An arginine projects from a helix of the target, an ATP-binding protein from Streptosporangiaceae, offering a positive charge at a site it shares with histidines, leucines and acidic residues. Its partner here is a helical minibinder of 67 residues. All structures and binding effects described are computed, not measured.

Target sequence: MMTLVSSLLTLEFELNSITRARHLVTESAREAGLDGTALEDFVLAVHEALTNAARYGMPPCGVAMWREPGCLICEVSDSGPGIPEEALRPGYPRTRLDFGGRGLWLMDRLAEREVRTGPDGTVLVLRKRFP

Starting binder: MSEEEEVRRLRDMLAAIAEIADPRERFERYLDIFDEAWLRLDARGGNSERLRRIADEALAEAARRQQ

In silico complex, binder last:
């Protein structure tokens, strides 16, 4: 049996359309069953991924959302040269932790985050379990 | 528009958002400001400490419920 993953959202974005993309993510996540604090946590996590893709990646940037059993999945991609391994290490302060680690770093404690990066671009995958 | 004018406008918007009673609306509006501040920062080649501080403040306000 092929495992069918129904797309809730698929679109391309750039820096000047992040707000639109975030509103669509919010609407799609709400329709999928997130609300309240869980929705805001997920939206904040995805928003940082969108921002990082647009700031540090290269177009095309994409966002896709789908549902798996018990989880909502969001994948954010860019087509840049990838994130250097040293920039992913703890204590590398350049961009993702410049808020003292409380914003986006707190997000890692509330949702699973996986990064796949290489010369063809970067894919950030965020998973949020339904309460 | 000068950096000073952009900074003043965004600061005024942040102050207005703080007066909104609905915390869910504030969350969305703070992220709107973050997005605009970064767009303007990018237009200046990343060379504005004041725009960066506005973006940081807006994000911190949006994330306050998670602490």
């Amino acid at each position: 049996m092929m495992t069918l993953v129904s797309s809730l959202l698929t679109l391309e974005f750039e820096l000047n359309s992040i707000t639109r993309a975030r509103h669509l993510v919010t609407e799609s996540a709400r329709e999928a069953g997130l609300d309240g604090t869980a929705l805001e946590d997920f939206v904040l996590a995805v928003h940082e991924a969108l921002t990082n893709a647009a700031r540090y990646g290269m177009p095309p940037c994409g966002v896709a959302m789908w549902r798996e059993p018990g989880c909502l999945i969001c994948e954010v991609s860019d087509s840049g040269p990838g994130i250097p391994e040293e920039a992913l290490r703890p204590g590398y302060p350049r961009t993702r932790l410049d808020f003292g680690g409380r914003g986006l770093w707190l997000m890692d404690r509330l949702a699973e985050r996986e990064v796949r990066t290489g010369p063809d671009g970067t894919v950030l995958v965020l998973r949020k379990r339904f309460p | 528009m000068s950096e000073e004018e952009e900074v003043r406008r965004l600061r005024d918007m942040l102050a207005a958002i703080a007066e909104i009673a609905d915390p869910r609306e504030r969350f969305e509006r703070y992220l709107d400001i973050f997005d605009e501040a970064w767009l303007r920062l990018d237009a200046r080649g990343g060379n504005s400490e004041r725009l960066r501080r506005i973006a940081d403040e807006a994000l911190a306000e949006a994330a306050r419920r998670q602490q």

That arginine is target R22, which initially forms salt bridges with E28, D32 and D35 on the binder's second helix. Each step edits the binder and is compared with the running best, at first the starting design. Edits carry forward only when a variant becomes the running best.

Problem: Is predicted binding to the target diminished in the L59→K variant?

Solution: No, it is about the same, and the start remains the running best. On the binder's third helix, L59 rests against target F99. Lysine instead lies against target L44, hydrogen-bonds to target H47 and forms a salt bridge with target E48. The exchange appears to be an even one.

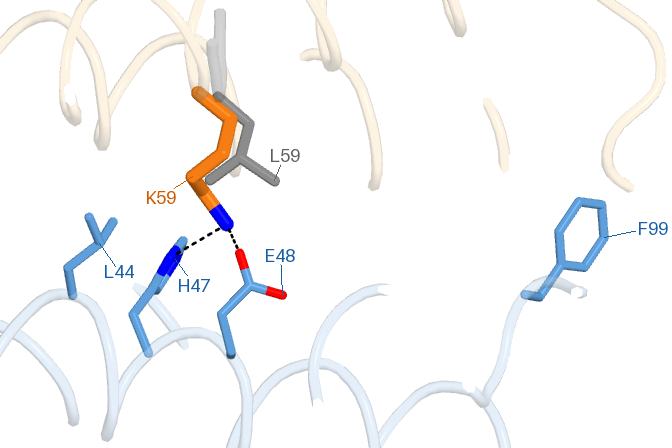
L59→K, with the old side chain gray, the new one orange, and target L44, H47, E48 and F99 blue. These views use one predicted model apiece and draw its polar contacts as dashes; only those that persist from model to model count as bonds in the text.

Problem: What is the expected binding outcome of D35→K relative to the running best?

Solution: Binding is likely impaired. Binder D35 hydrogen-bonds to target T19 and H47 besides pairing with target R22. The variant cannot be placed reliably, plausibly because lysine brings a positive charge toward that arginine.

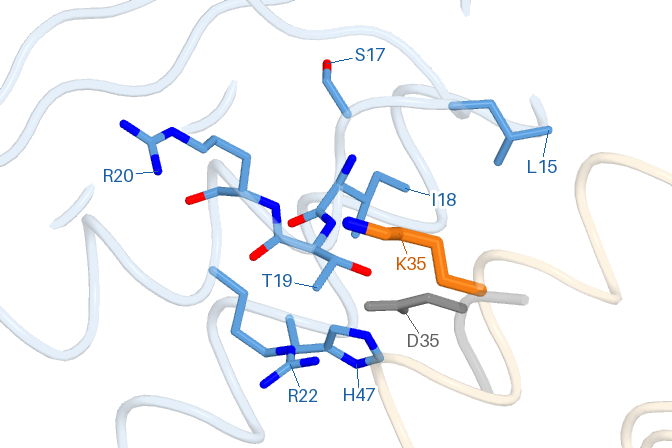
D35→K laid onto the earlier pose, near target T19, R22 and H47.

Problem: How does predicted affinity change with V7→I + L39→A?

Solution: It falls sharply. Binder V7, on the first helix, has no lasting target contact, whereas binder L39 sits against target L15 and N16. No dependable binding arrangement emerges. Alanine may be too short to preserve that packing, though the edits are not tested separately.

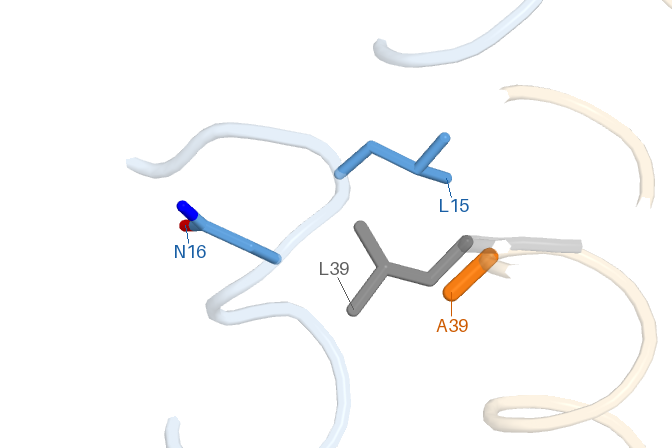
L39→A beside target L15 and N16.

Problem: Would D32→E + R65→P strengthen the binder's modelled grip?

Solution: No, the predicted grip is far weaker. Binder D32 pairs with target R22, and binder R65, in the terminal loop, with target E40. The variant's placement is uncertain. Glutamate keeps the charge but reaches farther, while proline removes a charge and constrains the backbone, so either could be responsible.

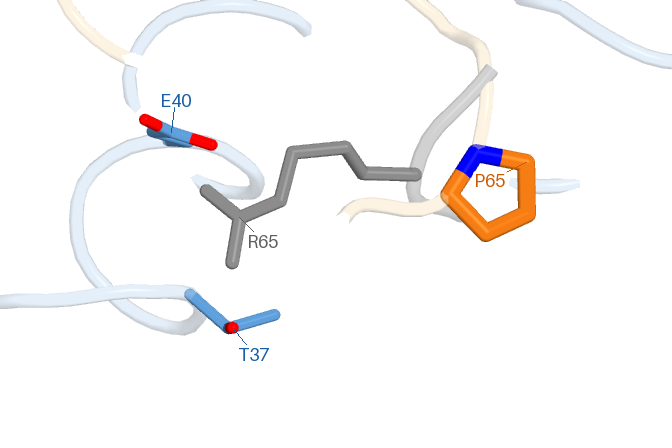
R65→P laid onto the earlier pose, near target T37 and E40.

Problem: Is computed binding diminished in the D35→V variant?

Solution: Yes, greatly. The model finds no convincing fit. Valine can supply neither the aspartate's hydrogen bonds to target T19 and H47 nor its salt bridge to target R22, which suggests that losing this polar network is costly even without a charge reversal.

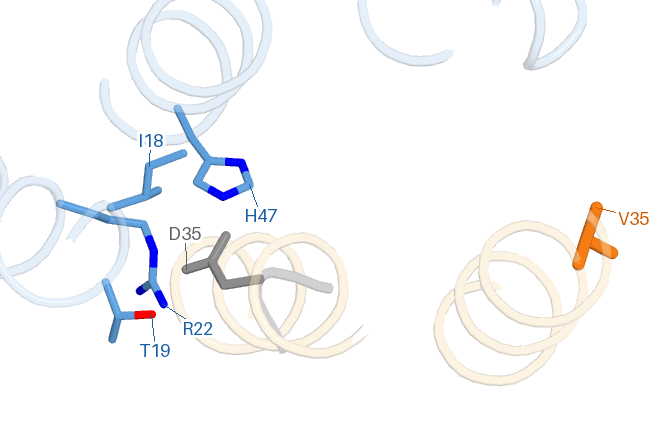
D35→V laid onto the earlier pose, near target I18, T19, R22 and H47.

Problem: How is E28→T + L59→K expected to bind relative to the running best?

Solution: Binding is likely improved, and both edits enter the running best. Binder position 28 trades a salt bridge with target R22 for packing against target H23, while position 59 leaves target F99 to pair with target E48. Since L59→K alone changes little, threonine seems to matter, by itself or together with lysine. It may ease the crowding of negative charges around target R22.

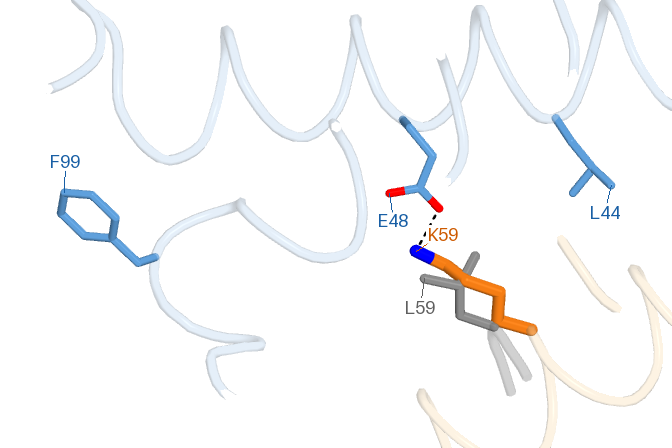
L59→K beside target L44, E48 and F99.

Problem: What change in predicted affinity results from W38→Q?

Solution: Predicted affinity falls. On the binder's second helix, W38 lies against target R55, which glutamine only grazes. A nonpolar surface probably suits the arginine's long side chain better than a small polar amide does.

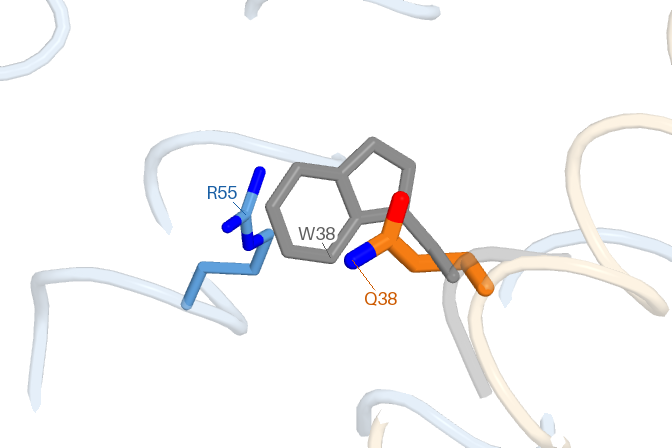
W38→Q beside target R55.

Problem: Would R24→Q strengthen how the binder grips the target?

Solution: Yes, predicted binding strengthens, and this variant becomes the running best. Binder R24, on the second helix, forms a salt bridge with the target's D35 but also sits near the positive target R30. Glutamine lightly brushes target R30, D35, G36, L39 and E40. Elsewhere, binder R52 is no longer close to target R55. Relief of like-charge repulsion may outweigh the lost salt bridge.

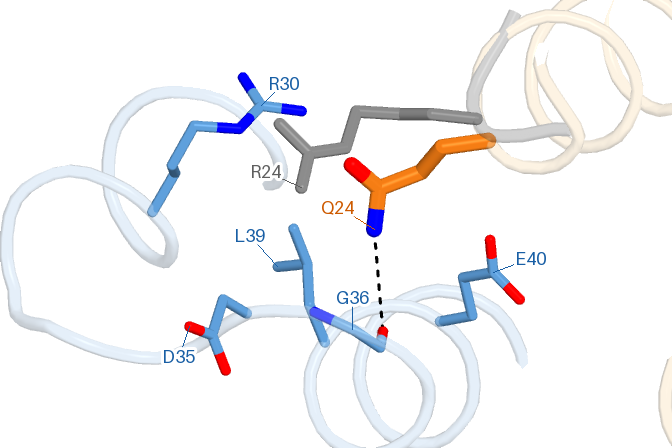
R24→Q beside target R30, D35, G36, L39 and E40.

Problem: Is modelled binding diminished by D35→L + R65→V?

Solution: Yes, severely. In the running best, binder D35 engages target T19, R22 and H47, and binder R65 bridges to target E40 and D41. Hydrocarbon side chains cannot reproduce these charge pairs, which may explain why the variant has no trustworthy placement.

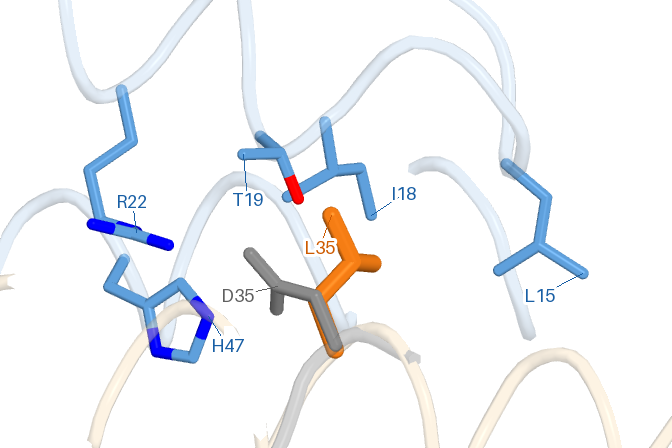
D35→L laid onto the earlier pose, near target T19, R22 and H47.

Problem: Relative to the running best, what is expected of D35→Q + D42→Y?

Solution: Binding is likely much impaired, and the bound arrangement is unresolved. Glutamine can hydrogen-bond but lacks the aspartate's charge for target R22. Tyrosine adds bulk where binder D42, late in the second helix, meets target L15. Either change could contribute.

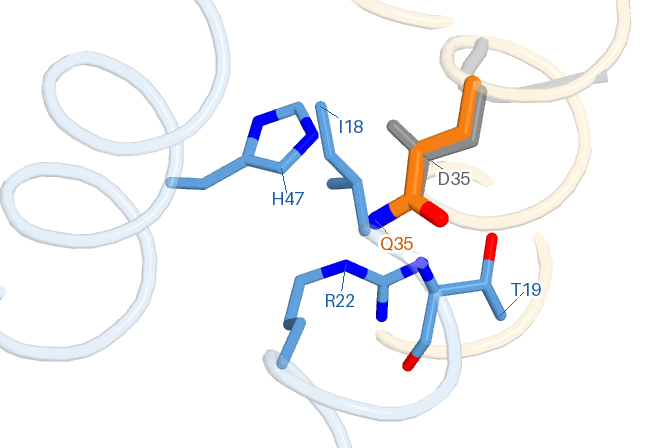
D35→Q laid onto the earlier pose, near target I18, T19, R22 and H47.

Problem: How does predicted affinity respond to F34→L + D42→E?

Solution: It falls. On the binder's second helix, position 34 still touches target H47 and position 42 still touches target L15, so the contacts do not explain the decline.

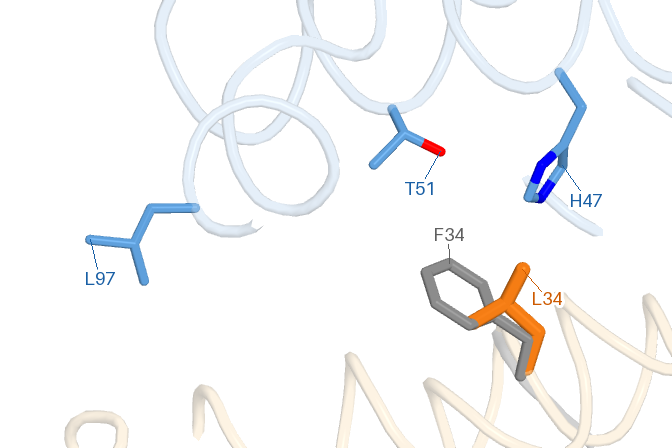
F34→L beside target H47, T51 and L97.

Problem: Would Q24→N + R52→I tighten the binder's hold?

Solution: No, the computed hold is much weaker. Of the glutamine's light contacts, the shorter asparagine retains only target E40. Binder R52, on the third helix, skims target L97, while isoleucine makes no persistent contact. Such faint contacts hardly account for so large a drop.

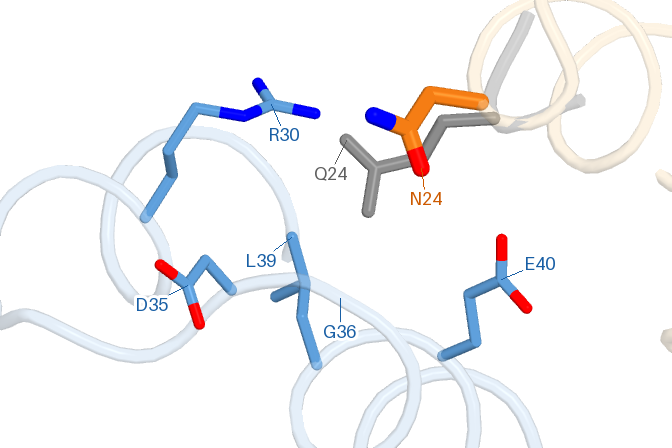
Q24→N beside target R30, D35, G36, L39 and E40.

Problem: Is predicted binding diminished in the F34→W + R52→A variant?

Solution: Yes, by a wide margin. Tryptophan keeps the phenylalanine's contact with target H47 and adds target L44 and E48, while alanine gives up the slight touch on target L97. The binder shifts, and its R65 loses the salt bridge to target D41. The larger ring may force that movement, but its effect is not isolated.

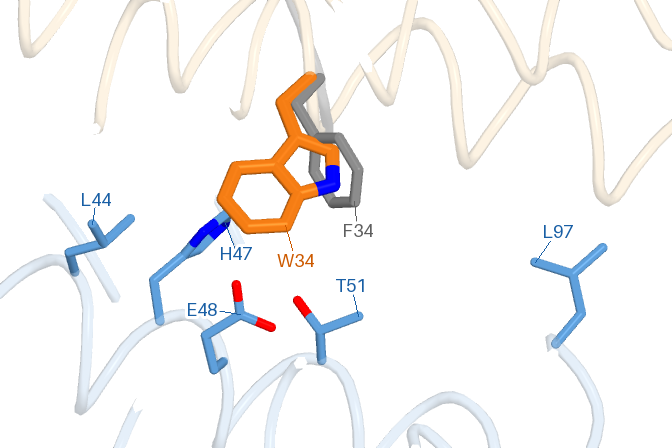
F34→W beside target L44, H47, E48, T51 and L97.

Problem: What binding outcome is expected for D35→M + D56→Y against the running best?

Solution: Binding is likely far poorer, with no reliable model of the complex. Binder D56, on the third helix, has no stable target contact in the running best. Suspicion therefore leans toward methionine, which cannot replace the aspartate's polar bonds to target T19, R22 and H47, though tyrosine may also interfere.

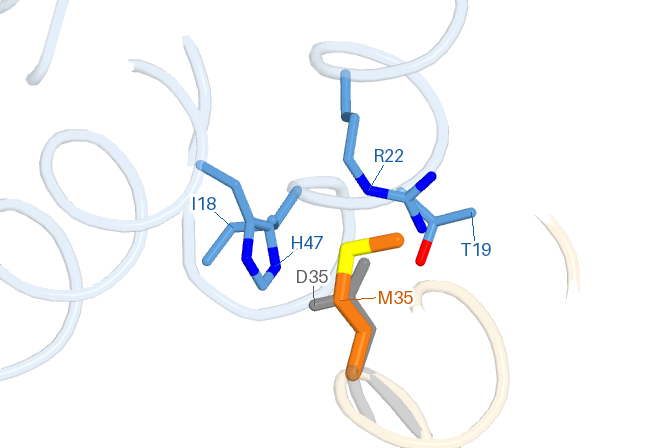
D35→M laid onto the earlier pose, near target I18, T19, R22 and H47.

Problem: What happens to predicted affinity with D35→L + R52→T?

Solution: It drops steeply. Leucine removes the carboxylate facing target T19, R22 and H47, and threonine replaces an arginine that only just reaches target L97. The new contacts cannot be established, but the result agrees with the other replacements of binder D35.

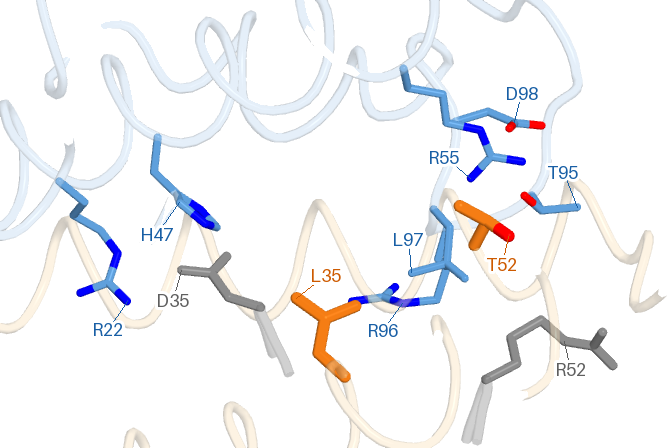
D35→L + R52→T laid onto the earlier pose, near target R22, H47, R55 and L97.

Problem: Would I17→A + W38→L strengthen the binder's grip?

Solution: Yes, modelled binding strengthens, and both edits join the running best. Binder position 17, on the first helix, has no consistent target contact before or after. Leucine nestles against target L15 and R55, as tryptophan does just before this step. It may provide that nonpolar packing more compactly, but the unchanged partners leave the gain unexplained, and neither edit can take sole credit.

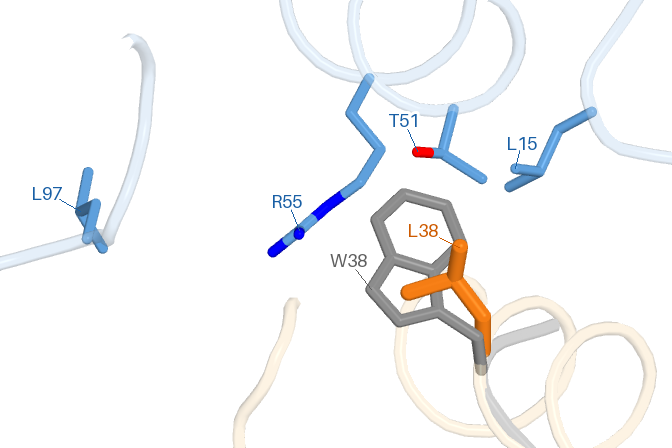
W38→L beside target L15, T51, R55 and L97.

Problem: Is computed binding diminished by L39→A + K59→W?

Solution: Yes, heavily. Alanine loses the packing against target L15 and N16. Tryptophan exchanges the salt bridge to target E48 for packing against target L44, E48 and L106. Binder D42 gains a salt bridge with target R55, but binder L38 parts from target L15 and binder R65 from target D41. Both steps containing L39→A fare badly, which implicates it without isolating it.

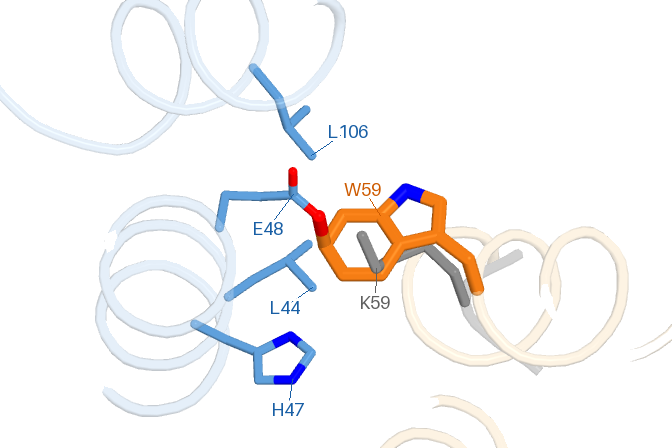
K59→W beside target L44, H47, E48 and L106.

Problem: How is D32→Y + L38→Y expected to compare with the running best?

Solution: Binding is likely far weaker, and the variant's position on the target is unclear. Binder D32 pairs with target R22 and hydrogen-bonds to target H23, while binder L38 contacts target L15 and R55. The lost charge, poorly fitting phenol rings, or both could be at fault.

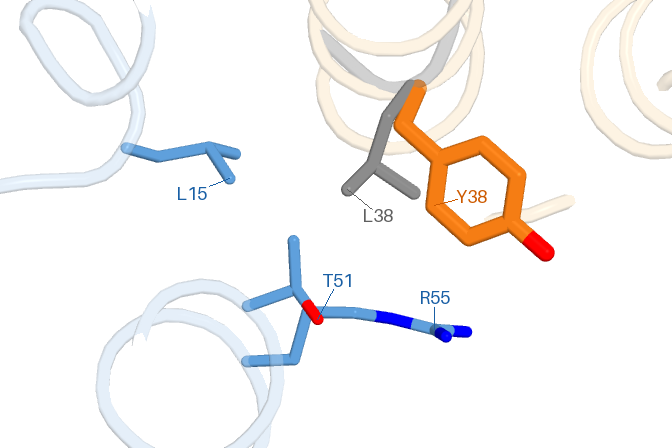
L38→Y laid onto the earlier pose, near target L15, T51 and R55.

The best design overall carries I17→A + R24→Q + E28→T + W38→L + L59→K. It is predicted to bind far better than the start, and its interface is modelled with confidence.

Final binder: MSEEEEVRRLRDMLAAAAEIADPQERFTRYLDIFDEALLRLDARGGNSERLRRIADEAKAEAARRQQ

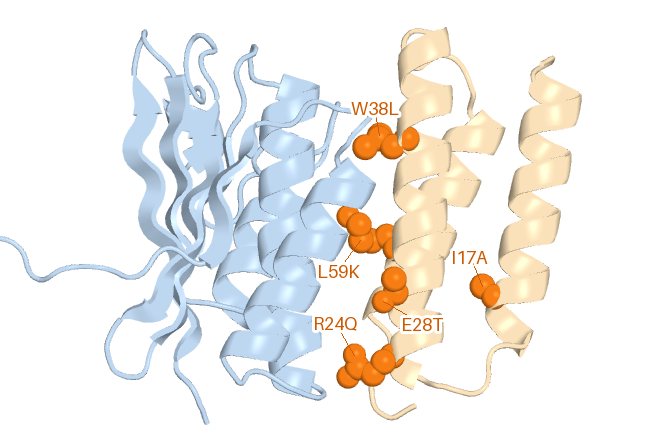
The whole final complex, with the target pale blue, the binder pale orange and the side chains that differ from the start as orange spheres.

The predictions favor a binder whose second helix presents aspartates to target R22. The clearest case is binder D35, which also hydrogen-bonds to target T19 and H47: every variant replacing it has weaker predicted binding. Binder D32 adds a hydrogen bond to target H23.

Around this polar center, the models favor nonpolar packing. Binder F27 and L31, neither of them varied, cover target L44, and binder F34 meets target H47. Binder L38 and L39 lie against target L15 and reach target R55 and N16, respectively. Farther out, the favored design has positive K59 and R65 facing target E48 and D41, neutral Q24 near target R30, and small T28 against target H23.

The predictions argue most directly against removing the binder's aspartate at 35, placing glutamine at 38, or keeping arginine at 24. On the less certain evidence of paired edits, they also disfavor trimming binder L39 to alanine, resizing binder F34, or replacing binder D32, D42, R52 or R65.